Biochemist: Which surface of the target does this nanobody cover? The target is a VapC family toxin of a type II toxin-antitoxin system, from Gemmataceae.

Target sequence: MLYLLDTDTFSLYLRGHLKVLGQVINHPASDLAVPIISVEELWSGWWTATRQAKSTGQAAYAYDQLTGTINELKNWLVVSFPDPAILRYHGLQRQKLNIGGNDLKIAAIALELSAVVVTRNTRDFGRVAGLALEDWSQ

Starting nanobody: DVQLVESGGGVVQPGGSLRLSCVASGYISDILLYGWYRQAPGKEREKVAHILTDGGTDYADSAKGRFTISRDESKNTVYLQMNSLRPEDTAAYYCRAYRLRRSSSYWGQGTLVTVSS

This is the structural model for those sequences.
Amino acid sequence: MLYLLDTDTFSLYLRGHLKVLGQVINHPASDLAVPIISVEELWSGWWTATRQAKSTGQAAYAYDQLTGTINELKNWLVVSFPDPAILRYHGLQRQKLNIGGNDLKIAAIALELSAVVVTRNTRDFGRVAGLALEDWSQ
Amino acid sequence: DVQLVESGGGVVQPGGSLRLSCVASGYISDILLYGWYRQAPGKEREKVAHILTDGGTDYADSAKGRFTISRDESKNTVYLQMNSLRPEDTAAYYCRAYRLRRSSSYWGQGTLVTVSS
Repeated sequence: MLYLLDTDTFSLYLRGHLKVLGQVINHPASDLAVPIISVEELWSGWWTATRQAKSTGQAAYAYDQLTGTINELKNWLVVSFPDPAILRYHGLQRQKLNIGGNDLKIAAIALELSAVVVTRNTRDFGRVAGLALEDWSQ
Repeated sequence: DVQLVESGGGVVQPGGSLRLSCVASGYISDILLYGWYRQAPGKEREKVAHILTDGGTDYADSAKGRFTISRDESKNTVYLQMNSLRPEDTAAYYCRAYRLRRSSSYWGQGTLVTVSS
């Protein structure tokens, strides 16, 4: 069973959140994945911070965060957003579920892979028919 | 490498108490989490308790209220205080250390706990 961690859950893992960390270390690495959408969101935040830094300290901190994220991702399966998932995403968009665009892309990837989405936002993801969900922060 | 050595297991009557110790040695400065796990014969290994090196703790439902995980940083030792022991607590108990940046776990060899009259 493949578990696909959304951006928020993966961020909790990177920060050492006790319950999320406990779940991650108790699953085989082959069962865990992060969608490219979440990698994009995390990188974009820190990359923006490096470009907007107003001191050498701020710049160094932002680069350290980027480096740490990249080094940790080497231990993770990162799954892409290929044509079949993009088509599914467009189909989900037509349902007008009032779900954020990036979350809907993650849902589309999970449906294509028959993966469980691991998220704290079970209300929004729960609007997607056929999507298996877990919350590892509880 | 990290080496973990458990001790304190033994035979105890139902309702009794034991304190398990796990001494960590080697390159341990970046360990994020320690834990105790157990495995009864023919069963899968299961979490008993986790402790973050900054002090946060989490317990399996079967351990809540009876077991306490703690850490003595000066001795690099992790403890599991087990109270109100039951026959179903009979298992080999294993210490675990987890290092985030290398996504690696280290395990001890285990210490046996037998709860029987």

Structural biologist: A mostly helical patch. The target's Y13, L14, L18, L21 and I25 offer hydrophobic surface, with polar K19, N26, E72 and N75 alongside. Numbering runs sequentially along each chain, without an antibody scheme. Every structure and binding effect we discuss is a computational prediction, not a measurement.

Biochemist: The baseline is our best design so far, and every mutation is in the binder. How would L52T+Y98R change engagement?

Structural biologist: L52, in CDR2, rests on the target's L18. Y98, in CDR3, hydrogen-bonds to the target's Y13 and lies against L21 and I25. Predicted engagement weakens, so we keep the starting design. The mutant has no reliable pose. Both mutations put polar groups against hydrophobic surface, so either could be responsible.

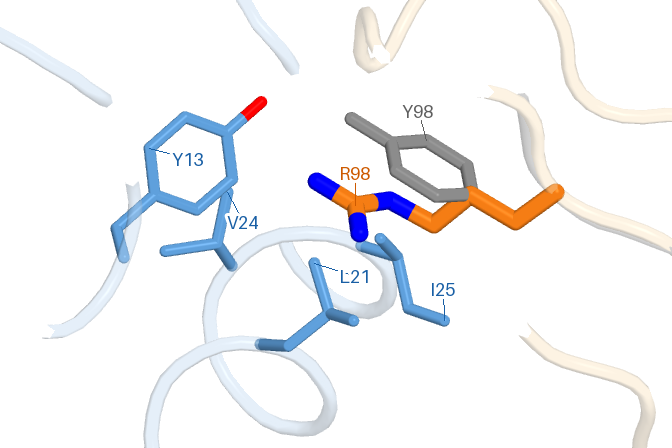
Y98R laid onto the earlier pose near Y13, L21 and I25, with the old side chain gray, the new one orange and target residues blue. Here and below, any dashes link polar atoms that lie close in one sampled model; the text counts only contacts that most of the models share.

Biochemist: Is L52Y likely to hurt the interaction?

Structural biologist: It replaces the leucine touching the target's L18. Yes, it is predicted to hurt, and we drop it. The placement becomes uncertain; perhaps the ring is too bulky there.

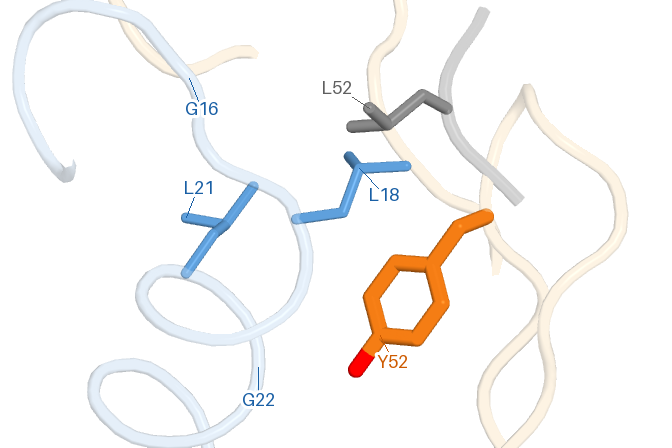
L52Y beside the target's G16, L18, L21 and G22.

Biochemist: Does T57A+R101F tighten or loosen the modelled complex?

Structural biologist: T57, in CDR2, grazes the target's L18, and R101, in CDR3, only brushes G68, E72 and N75. The modelled complex tightens, making this the baseline. A57 still just grazes L18, but F101 settles against the target's G68 and E72. Glycine leaves a helix surface exposed, which plausibly suits a flat ring, though this pair doesn't separate the two mutations.

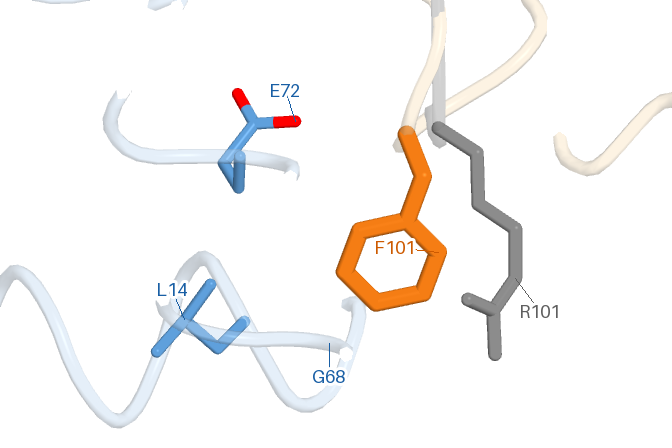
R101F with the target's L14, G68 and E72.

Biochemist: What would G56L+R96F+L100F+F101I do to engagement?

Structural biologist: G56, in CDR2, skims the target's L18. In CDR3, R96 lies against I25 and hydrogen-bonds to its backbone and to N26, L100 contacts Y13 and L14, and F101 covers G68 and E72. Predicted engagement weakens greatly, with no dependable pose, so none is kept. Phenylalanine cannot make R96's hydrogen bonds, but the other mutations may matter too.

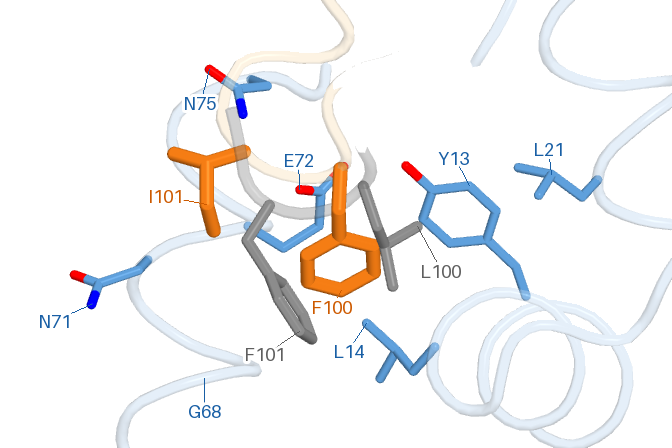
L100F and F101I near the target's Y13, L14, G68 and E72.

Biochemist: Is G56L alone likely to hurt?

Structural biologist: The glycine has only that faint contact with the target's L18. Yes, the prediction is worse, and G56 stays. No convincing pose emerges. The loop may need glycine's backbone freedom, or lack room for leucine.

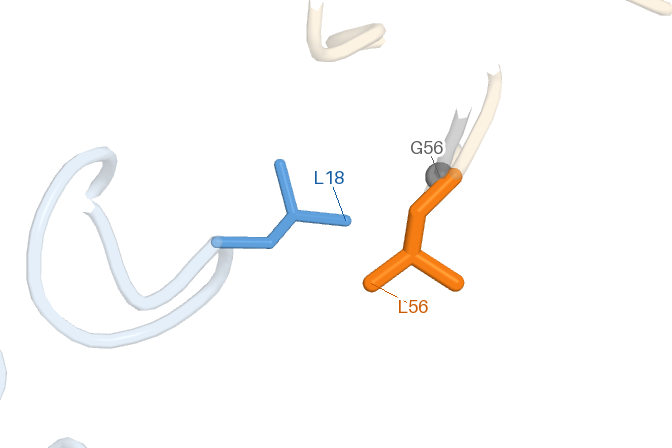
G56L next to the target's L18.

Biochemist: In the model, does L33I+A57L+F101L+S103G tighten or loosen the complex?

Structural biologist: L33, in CDR1, contacts the target's L21, A57 grazes L18, and F101 covers G68 and E72. S103, in CDR3, hydrogen-bonds to E72 and N75. The modelled complex loosens considerably, and the baseline stands. The pose is unresolved. Losing both a ring and a hydroxyl beside the target's E72 could be costly, but I can't apportion blame.

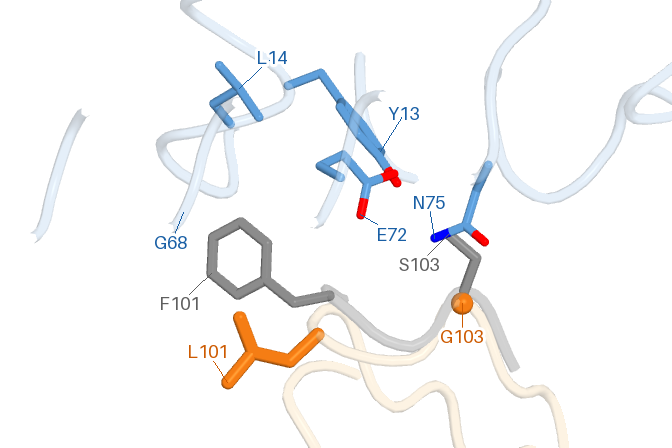
F101L and S103G laid onto the earlier pose near the target's G68, E72 and N75.

Biochemist: How would I28T+S29L+L32A+R102V change engagement?

Structural biologist: In CDR1, I28 and S29 make no lasting target contact, while L32 leans on the target's L21. R102, in CDR3, brushes N75. Predicted engagement strengthens, and all four carry forward. T28 and L29 still lack steady contacts, A32 only grazes L21, and V102 brushes E72 and N75. The binder's H50 also loses its packing against I25. These contacts don't explain the gain.

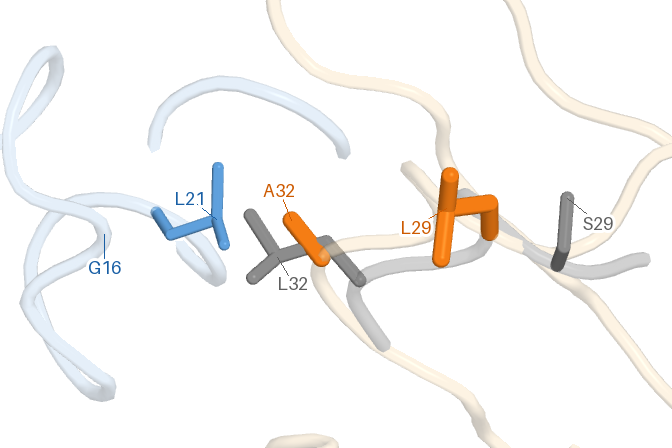
L32A and S29L with the target's G16 and L21.

Biochemist: Would A57T+F101R be expected to hurt?

Structural biologist: That restores two starting residues, replacing the alanine skimming the target's L18 and the ring on G68 and E72. Yes, it is predicted to hurt badly, so A57 and F101 remain. The mutant has no trustworthy placement. I suspect the lost ring, which makes more contact than the alanine.

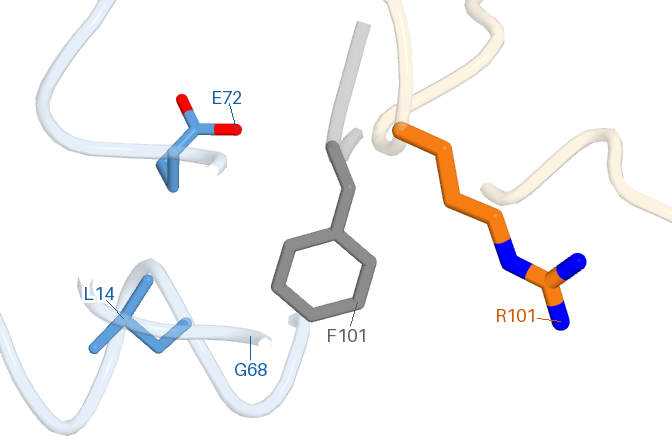
F101R near the target's L14, G68 and E72.

Biochemist: Does Y98A+F101W make the computed complex tighter or looser?

Structural biologist: Y98 links the target's Y13, L21 and I25, while F101 covers G68 and E72. The computed complex is much looser, and we discard both. The pose is uncertain. Alanine probably leaves a gap, and tryptophan may be oversized, but neither is isolated.

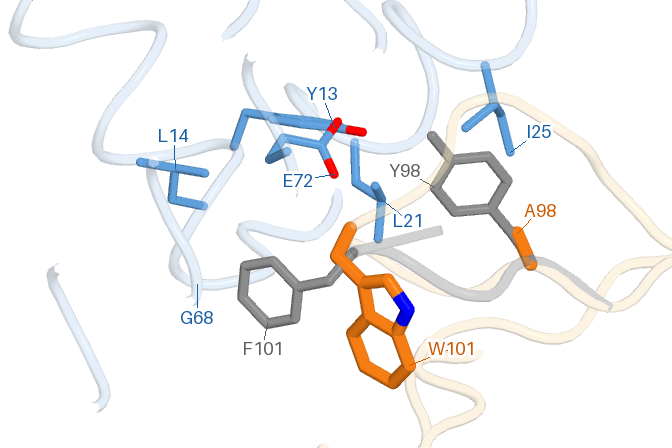
F101W and Y98A laid onto the earlier pose near the target's Y13, L21, I25, G68 and E72.

Biochemist: How would engagement respond to A57M+R96V?

Structural biologist: A57 lightly touches the target's L18, and R96 hydrogen-bonds to the I25 backbone and N26. Predicted engagement falls sharply, leaving the baseline unchanged. There is no credible pose. Valine lacks arginine's reach and side-chain donors, a plausible cause, although methionine could contribute.

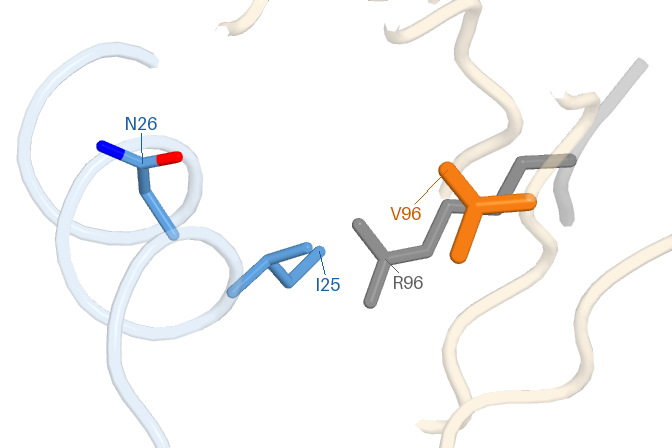
R96V with the target's I25 and N26.

Biochemist: Is A32L+F101R likely to harm the interaction?

Structural biologist: A32 skims the target's L21, and F101 lies over G68 and E72. Yes, the predicted harm is large, so neither is kept. L32 regains its contact with L21, and the binder's H50 with I25, but R101 packs only against G68. The recovered contacts apparently don't compensate, and arginine forms no salt bridge with the target's E72 despite their opposite charges.

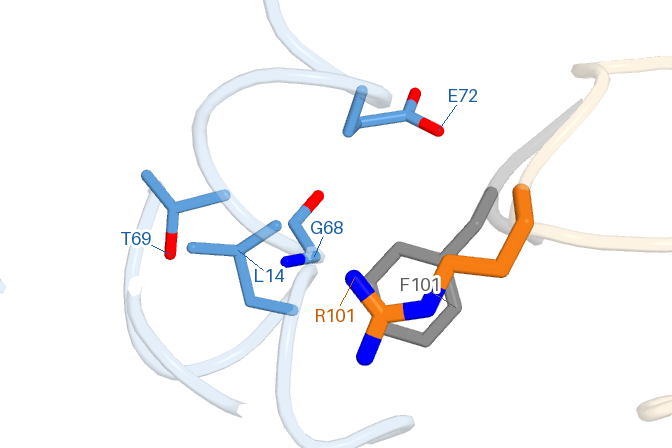
F101R beside the target's L14, G68, T69 and E72.

Biochemist: Does G56T+Y98G+F101Y+S103D tighten or loosen the model's complex?

Structural biologist: G56 grazes the target's L18, Y98 spans Y13, L21 and I25, F101 covers G68 and E72, and S103 hydrogen-bonds to E72 and N75. The modelled complex loosens greatly, and we keep none. No pose is dependable. Glycine removes the ring at 98, and aspartate could repel the target's E72, so this says little about tyrosine at 101.

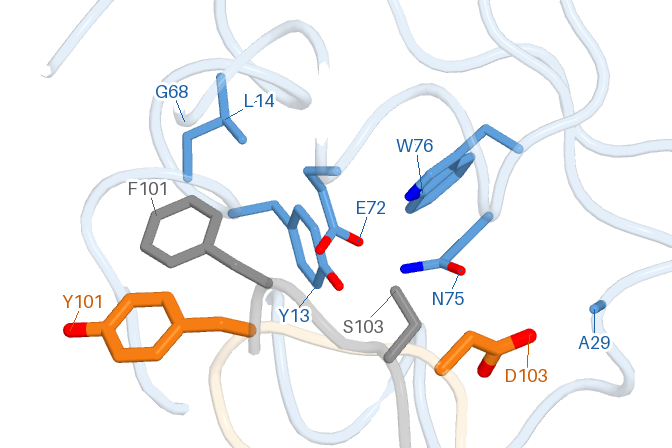
F101Y and S103D near the target's G68, E72, N75 and W76.

Biochemist: How would L52V change engagement?

Structural biologist: L52 still rests on the target's L18. Predicted engagement strengthens, and this becomes the baseline. V52 keeps that contact, and across the interface the binder's F101 gains a backbone hydrogen bond to E72. A compact hydrophobic side chain may let the nanobody seat better, consistent with the poorer predictions for bulky tyrosine and for the mutant containing polar threonine.

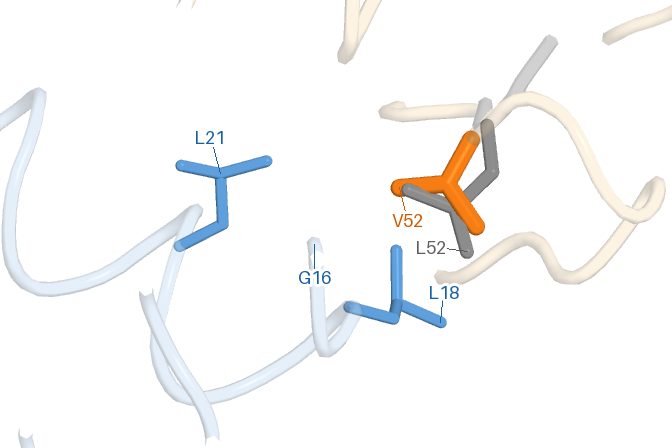
L52V with the target's G16, L18 and L21.

Biochemist: Is V102W likely to hurt?

Structural biologist: V102 only brushes the target's E72 and N75. Yes, it is predicted to hurt, so valine stays. Tryptophan makes the same faint contacts, so its bulk adds no packing, and the contacts don't explain the loss.

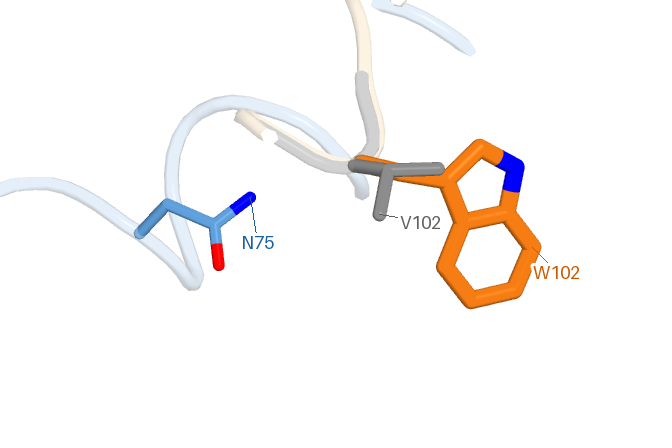
V102W near the target's N75.

Biochemist: In the model, does H50N+D58Y tighten or loosen the complex?

Structural biologist: Both sit in CDR2. H50 lightly touches the target's L18, G22, I25 and N26. D58 lies against L18 and K19, forming a salt bridge with the lysine. The modelled complex loosens markedly, and both are dropped. The placement is unreliable. Removing the charge pair is a likely cause, though H50N is untested alone.

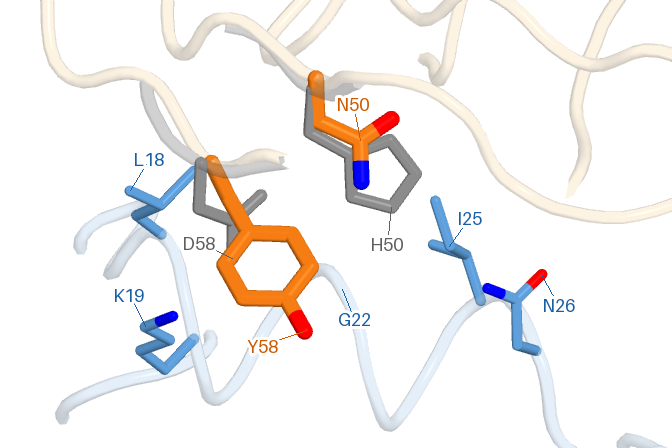
H50N and D58Y laid onto the earlier pose near the target's L18, K19, G22, I25 and N26.

Biochemist: What would F101L alone do to engagement?

Structural biologist: F101 covers the target's G68 and E72, and its backbone hydrogen-bonds to E72 and N75. Predicted engagement weakens greatly, so phenylalanine stays. L101 retains only the bond to N75. The binder's L100 loses the target's L14, although S103 gains a hydrogen bond to Y13. Hydrophobicity alone seems insufficient: the ring's shape probably helps position this stretch of CDR3.

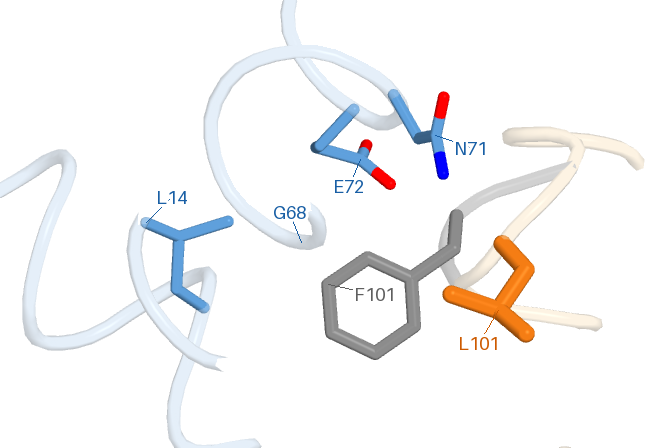
F101L with the target's L14, G68, N71 and E72.

Biochemist: Would Y98M be expected to hurt?

Structural biologist: Y98 nestles against the target's Y13, L21 and I25 and hydrogen-bonds to Y13. Yes, it is predicted to hurt severely, and we keep tyrosine. No reliable pose remains. Methionine offers neither ring nor hydroxyl, and the same is true of the arginine, alanine and glycine in the other mutants here. I can't say which feature matters more.

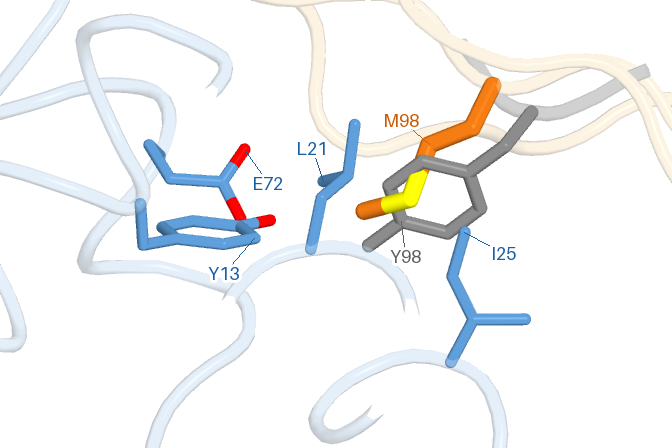
Y98M near the target's Y13, L21, I25 and E72.

Biochemist: Which design is best overall?

Structural biologist: The one carrying I28T+S29L+L32A+L52V+T57A+R101F+R102V. It is predicted to bind far better than the start, with a confidently modelled interface.

Final sequence: DVQLVESGGGVVQPGGSLRLSCVASGYTLDIALYGWYRQAPGKEREKVAHIVTDGGADYADSAKGRFTISRDESKNTVYLQMNSLRPEDTAAYYCRAYRLFVSSSYWGQGTLVTVSS

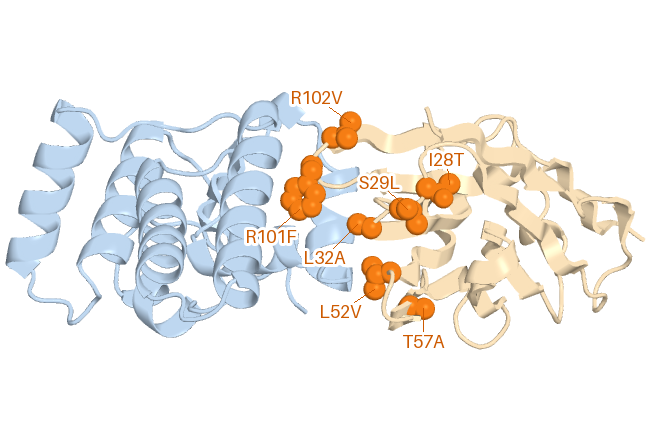
The whole final complex, with the target pale blue, the binder pale orange and side chains that differ from the start as orange spheres.

Biochemist: So what does this target want from a binder?

Structural biologist: The predictions favor tyrosine at binder position 98, against the target's Y13, L21 and I25, and phenylalanine at 101, over G68 and E72. They also favor a compact hydrophobic valine at 52, against L18. The binder's L33 and L100 complete the hydrophobic cover, on L21 and I25 and on Y13 and L14 respectively.

Around these, the model retains polar pairings: the binder's R96 with the target's I25 backbone and N26, framework Y37 with N26, D58 with K19, and S103 with E72 and N75. Their individual importance is less certain, since none is mutated alone.

The predictions argue against swapping the rings at 98 and 101 for flexible side chains, even hydrophobic ones. They also disfavor added bulk at 52, 56 and 102, where the single mutations to larger residues all weaken predicted binding.